# Side-chain edits in a minibinder against a Stappiaceae recombinase family protein

The surface covered by the binder lay in the helical C-terminal part of the target, a recombinase family protein from Stappiaceae whose sequence here may represent a single domain. It combined aliphatic side chains with histidines, other polar residues and a terminal phenylalanine.

Target sequence: MEAETRTFAYTLVTDGREQAQERAALIRRDVDYLFQDWMVKPNKRRLQFERMKLHLQPGDTLIVWKLERLGLDDAEMLSFLEWLRSRQVTLKCLSQAGTLTDFIVKLRQSLCLADPLAGHDGHVLRHLCELETQAEKLAKDLQSLDTDAAATADSVKALAGDVRKHLGFIARQIRFGEYSSALGRIDEIVNDF

Starting binder sequence: MSKKKKKKLIKKLKNDPKALLKAQILFYLIMIVEDFPGERLERLALFVRFKARKTKYYPLVREFIEKYKGEDVEELDKEAEREFGR

All structures and outcomes below were computed, and no statement about binding rests on an experiment. In each round, a script made an edit to the parent, the best design up to that point, and the variant was compared with it. Edited positions belong to the 86-residue binder, and all residues numbered from 120 upward belong to the target.

## Round 1: F47Y

F47Y was computed to be favorable, and the variant became the parent. The starting design had no reliably modelled binding mode, whereas Y47, in binder helix 3, packed against target L183 and D187 and formed a hydrogen bond with D187. Tyrosine adds only a hydroxyl to phenylalanine, so this polar link may have helped fix the helix in place.

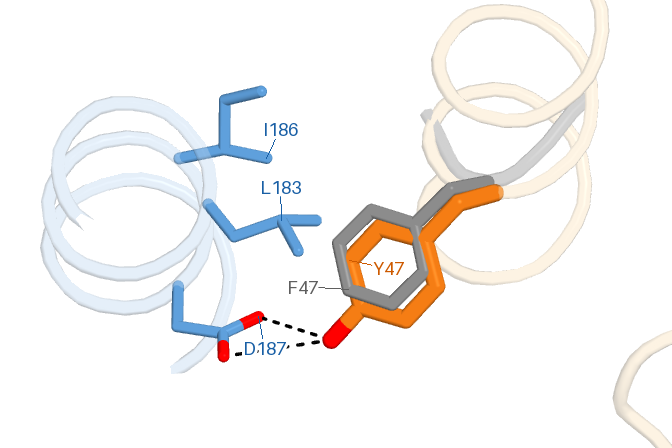
F47Y beside target L183, I186 and D187, with the old side chain in gray, the new one in orange and target residues in blue. In every panel, a dashed line is a polar contact in that particular model; only those that persist from model to model count as bonds in the text.

## Round 2: I25L

I25L gave a poorer predicted binder. In the parent, I25 of helix 2 sat against a hydrophobic group of target residues, L131, L159, V163 and F193. With leucine, the complex could no longer be placed with confidence. The two side chains are isomers, which suggests that shape mattered here as well as hydrophobicity.

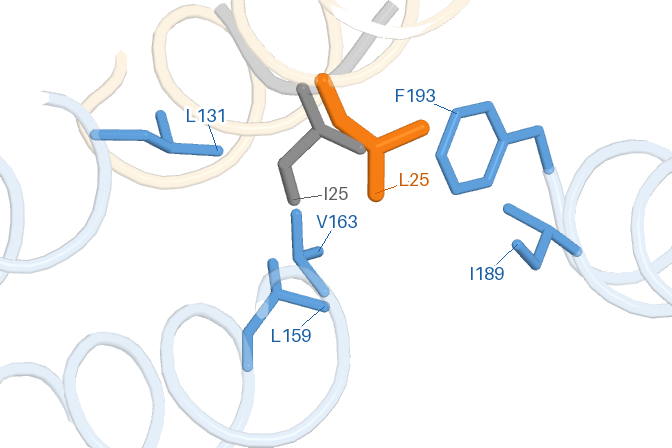
I25L with target L131, L159, V163, I189 and F193.

## Round 3: Y28G

Y28G was predicted to be severely damaging. The tyrosine had extended from helix 2 across target H127, E130 and L131, and the glycine variant had no dependable binding mode. Glycine removes the whole packing surface and also favors helices poorly, so either effect could have contributed.

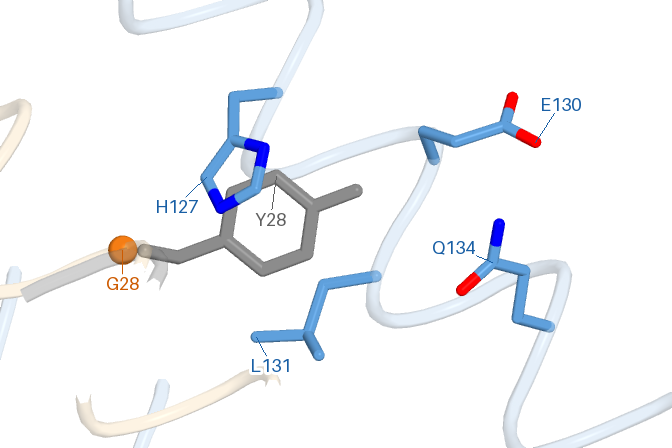
Y28G with target H127, E130, L131 and Q134.

## Round 4: I25W

By the model, the I25W variant was far less likely to bind. The fit of isoleucine against target L131, L159, V163 and F193 gave way to an uncertain arrangement of the chains. Together with I25L, this pointed to a site sensitive to side-chain shape, for which an indole ring was probably too large.

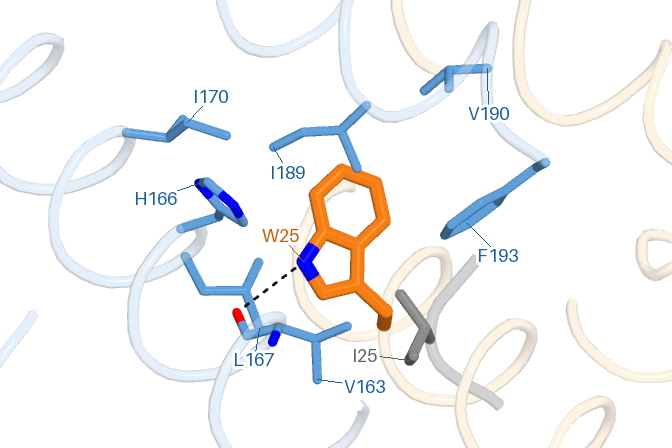
I25W with target V163, H166, L167, I170, I189, V190 and F193.

## Round 5: I32V

I32V was computed to be unfavorable. I32, in helix 2, had contacted target H127 and L167, but valine retained only H127. Further along the interface, binder L21 also lost its contact with target A160. Valine is one carbon shorter and apparently could not span the distance to L167.

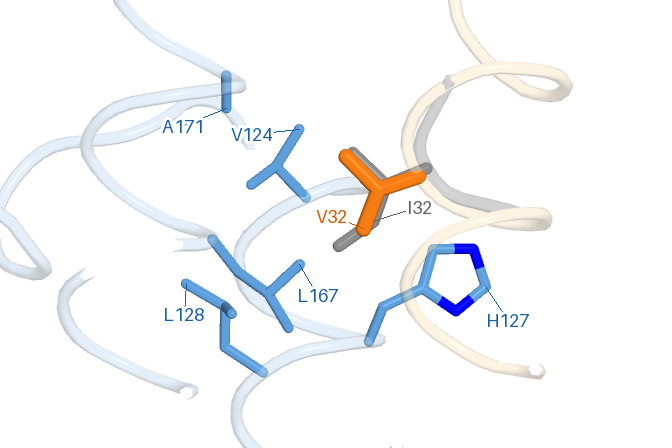
I32V with target V124, H127, L128, L167 and A171.

## Round 6: T55L

T55L produced a much poorer predicted binder. T55 lay in the loop after helix 3 and only grazed target F193, yet the leucine variant lacked a well-defined placement. So marginal a contact did not explain an effect of this size.

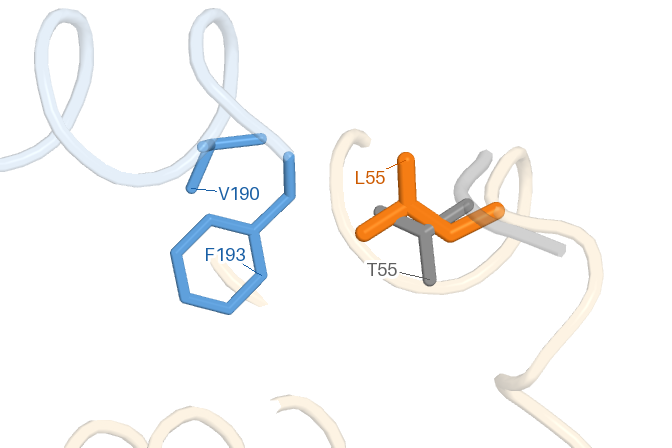
T55L with target V190 and F193.

## Round 7: D35K

The D35K edit was computed to be strongly unfavorable. D35 of helix 2 had been hydrogen-bonded to target H127, and with lysine no trustworthy complex emerged. A carboxylate can accept a hydrogen bond from histidine, whereas a charged lysine amine cannot, so reversing the charge plausibly made this position a poor match for the nearby histidines.

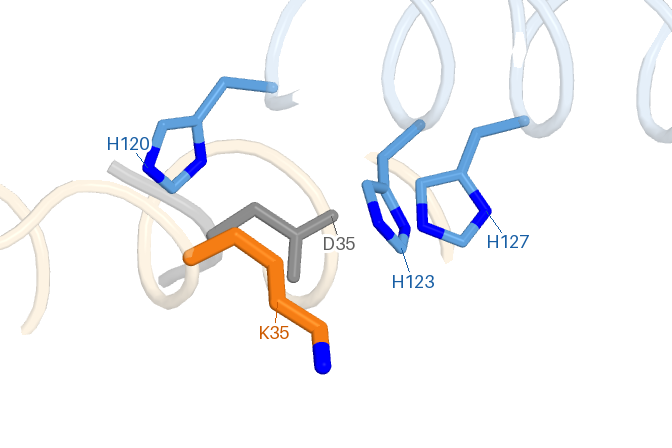
D35K, laid onto the parent's pose, with target H120, H123 and H127.

## Round 8: L26F

L26F made the design much less likely to bind, by the model. L26, in helix 2, had rested on target F193, but the variant's position on the target was unresolved. Although phenylalanine is also hydrophobic, its broader, rigid ring may not have fitted beside the target's own.

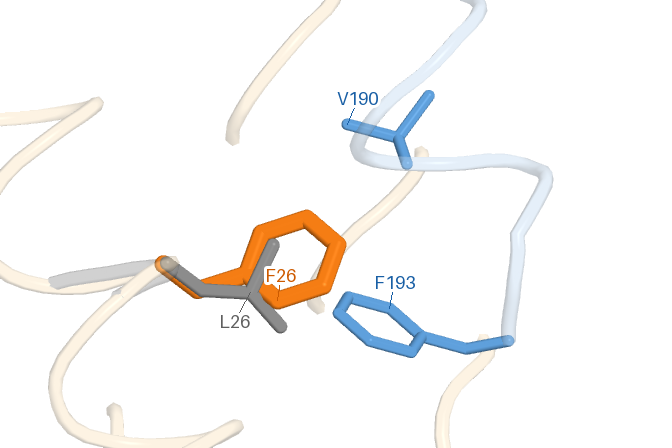
L26F with target V190 and F193.

## Round 9: P17M

P17M was predicted to be damaging. P17 lay at the start of helix 2, against target L142, and the methionine variant did not dock convincingly. Proline suits the first turn of a helix, so a flexible replacement may have cost both backbone definition and a compact contact.

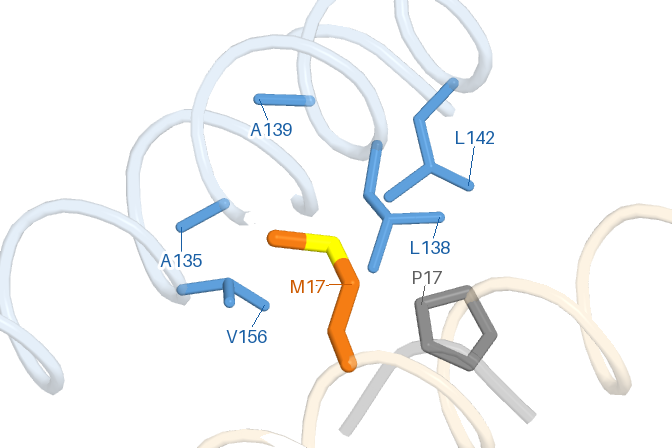
P17M with target A135, L138, A139, L142 and V156.

## Round 10: K51Y

The K51Y variant was a far poorer predicted binder. K51, in helix 3, had packed on target V190 and donated a hydrogen bond to N191, while tyrosine left the binding mode in doubt. Lysine offers a flexible nonpolar stem with a polar tip, a combination that a stiff ring probably could not reproduce here.

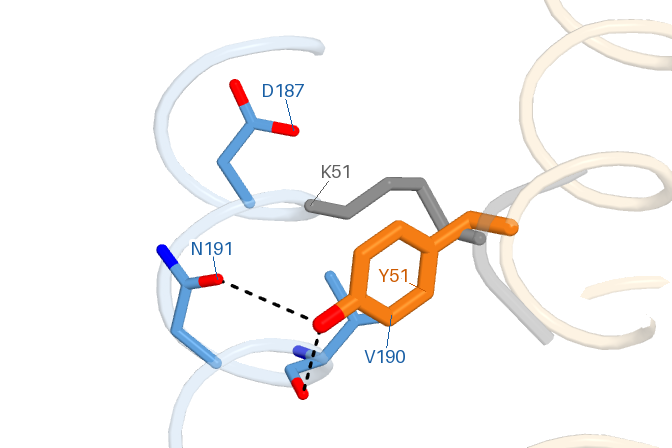
K51Y with target D187, V190 and N191.

## Round 11: K18A

K18A was computed to be unfavorable. K18, near the start of helix 2, had formed a hydrogen bond with target S155, and the alanine variant could not be positioned reliably. An alanine side chain cannot make that bond, which may have helped locate this end of the helix.

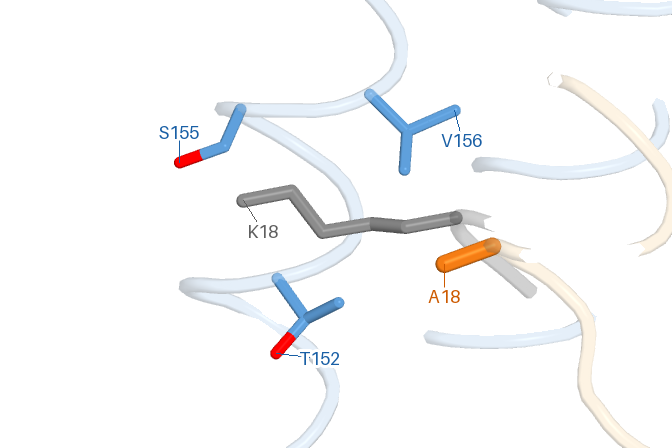
K18A with target T152, S155 and V156.

## Round 12: D35E

D35E was predicted to be advantageous and was carried forward with F47Y. Aspartate had hydrogen-bonded to target H127. Glutamate instead bonded to H123, made a backbone hydrogen bond with H120, and packed against H123 and V124. The extra methylene apparently extended the residue's reach while preserving the negative charge that D35K had reversed.

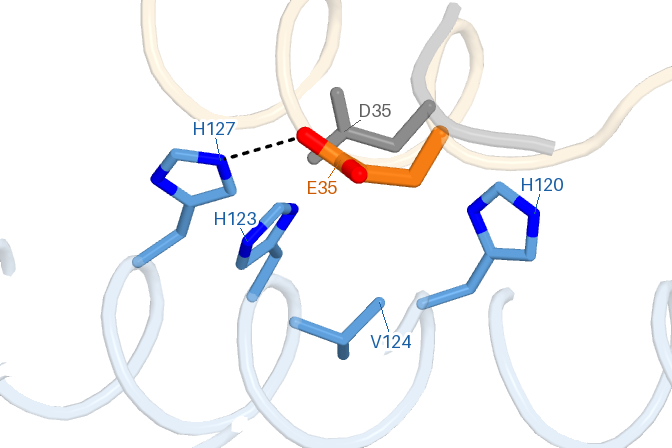
D35E with target H120, H123, V124 and H127.

## Round 13: T55L

On the F47Y+D35E parent, T55L was again predicted to be severely damaging. As before, threonine made only glancing contact with target F193, and leucine gave no dependable complex. A disturbance of the binder's own loop was possible, but the contacts did not establish a cause.

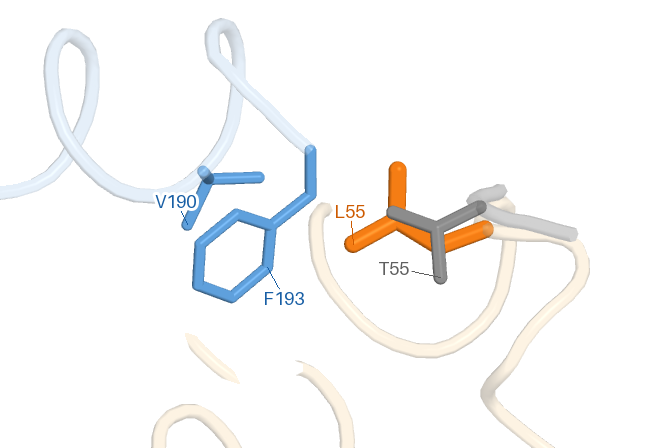
T55L with target V190 and F193.

## Round 14: K22I

With K22I, the design was far less likely to bind, by the model. K22 of helix 2 had lain against target L159 and F193, and the variant had no clear placement. Short, branched isoleucine may have been unable to follow the path of the lysine stem. It also removed a positive charge near target D192, although the parent showed no bond to that residue.

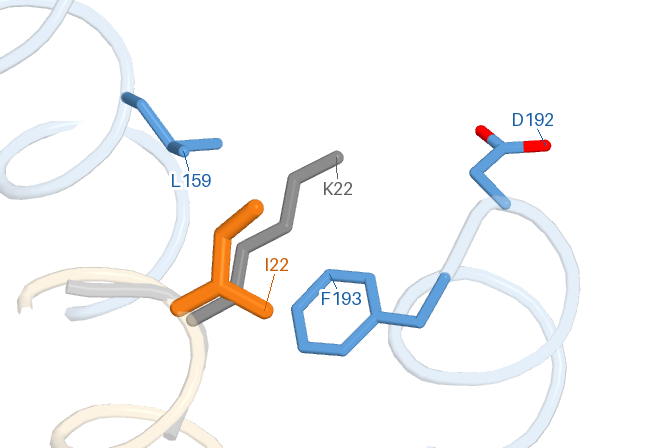
K22I, laid onto the parent's pose, with target L159, D192 and F193.

## Round 15: L44W

L44W was computed to be highly unfavorable. L44, in helix 3, had packed on target I174, L183 and I186. Tryptophan kept L183 and reached Y179 but lost both isoleucines. Elsewhere, binder I32 lost target L167, and binder E35 lost its hydrogen bond and packing with H123. These wider changes suggested that the bulky ring had displaced the binder.

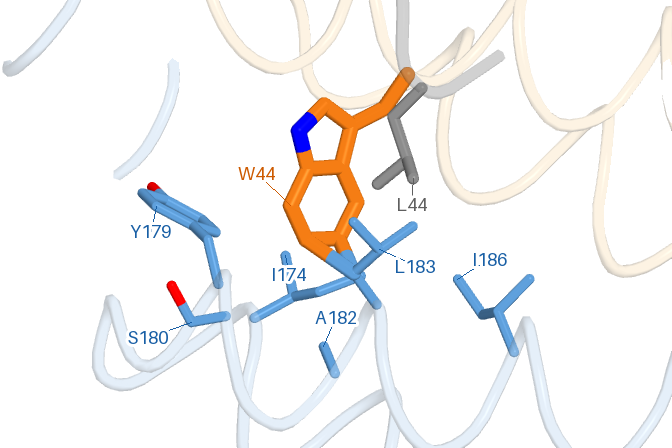
L44W with target I174, Y179, S180, A182, L183 and I186.

## Round 16: L41A

L41A yielded a better predicted binder, making F47Y+D35E+L41A the parent. L41 of helix 3 had packed against target I174 and Y179, which alanine only brushed, while binder V33 gained a contact with I174. Removing bulk may have allowed helix 2 to settle more closely against the target.

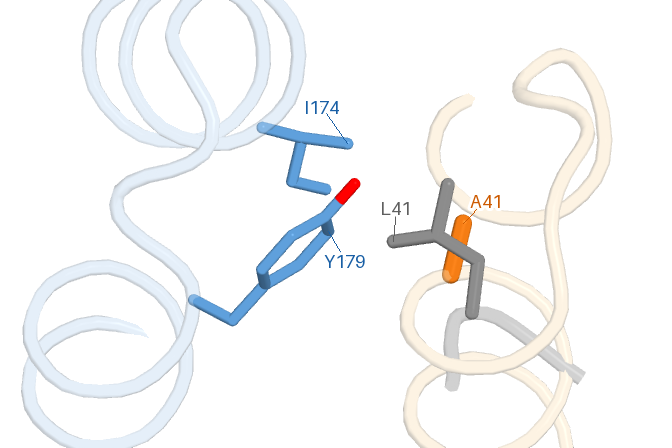
L41A with target I174 and Y179.

## Round 17: R40E

R40E was predicted to be tolerated, with essentially no change, and was not retained. Both arginine and glutamate at this helix 3 position packed on target Y179, and binder L26 gained a contact with target V190. The indifference to charge reversal suggested that the nonpolar stem shared by the two residues was sufficient.

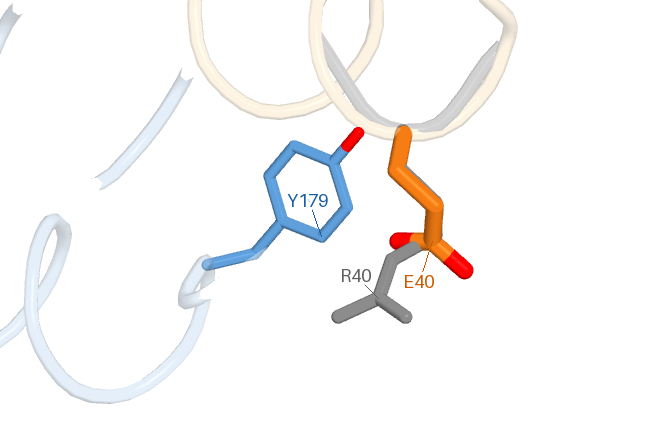
R40E with target Y179.

## Round 18: L21I

L21I was computed to be neutral, so the parent was kept. L21, in helix 2, contacted target V156, L159 and A160, and isoleucine exchanged L159 for A135 while keeping the others. Unlike position 25, this site seemed to accommodate either branching pattern.

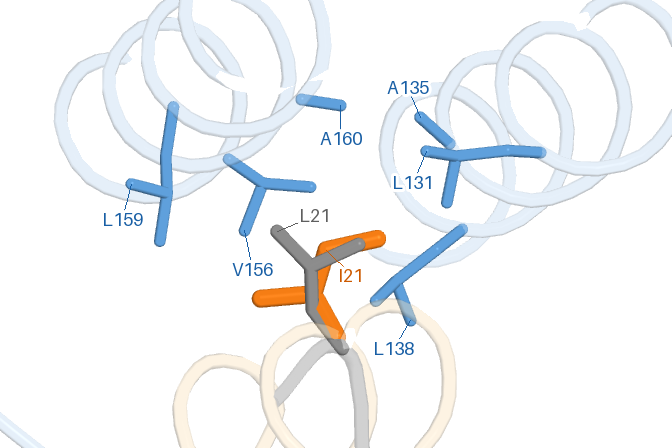
L21I with target L131, A135, L138, V156, L159 and A160.

## The final design

The best design was F47Y+D35E+L41A. It was a far better predicted binder than the starting design, and its interface was modelled with confidence. In this complex, E35 formed hydrogen bonds with both target H123 and H127.

Final binder sequence: MSKKKKKKLIKKLKNDPKALLKAQILFYLIMIVEEFPGERAERLALYVRFKARKTKYYPLVREFIEKYKGEDVEELDKEAEREFGR

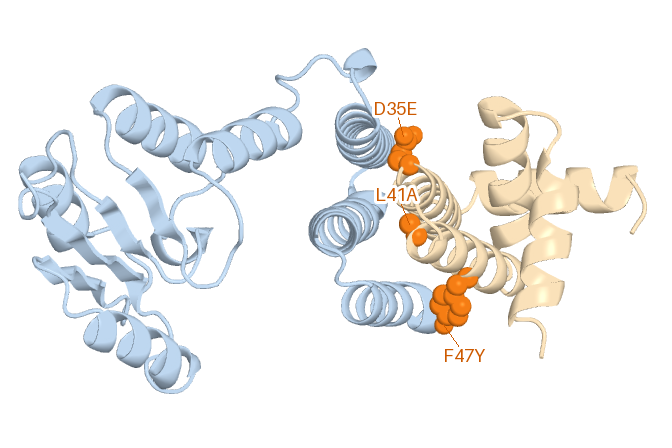
The whole final complex, with the target in pale blue, the binder in pale orange and the side chains that differ from the start as orange spheres.

## What the predictions favor on this target

The predictions favored closely fitted aliphatic side chains at the center of the interface. Binder I25 lay against target L131, L159, V163 and F193, I32 reached L167, L26 met F193, and L44 packed on I174, L183 and I186. Binder Y28 added a broad aromatic surface over target H127, E130 and L131. Binder L29 and F36 also made hydrophobic contacts, but were not tested.

Around this center, the model preferred polar groups with suitable reach: glutamate at binder position 35 for the target histidines, tyrosine at 47 for D187, and lysine at 51 for N191. It also favored keeping binder P17, K18, K22 and T55, and a small side chain at 41. Position 21 accepted leucine or isoleucine, and position 40 accepted either charge.

The changes to avoid, by these predictions, were bulky aromatics at binder positions 25, 26, 44 and 51, shortened side chains at 18, 28 and 32, lysine at 35, and leucine at 25 or 55. Greater hydrophobicity alone was not rewarded, and the model appeared to favor side chains whose length and shape matched the local target surface.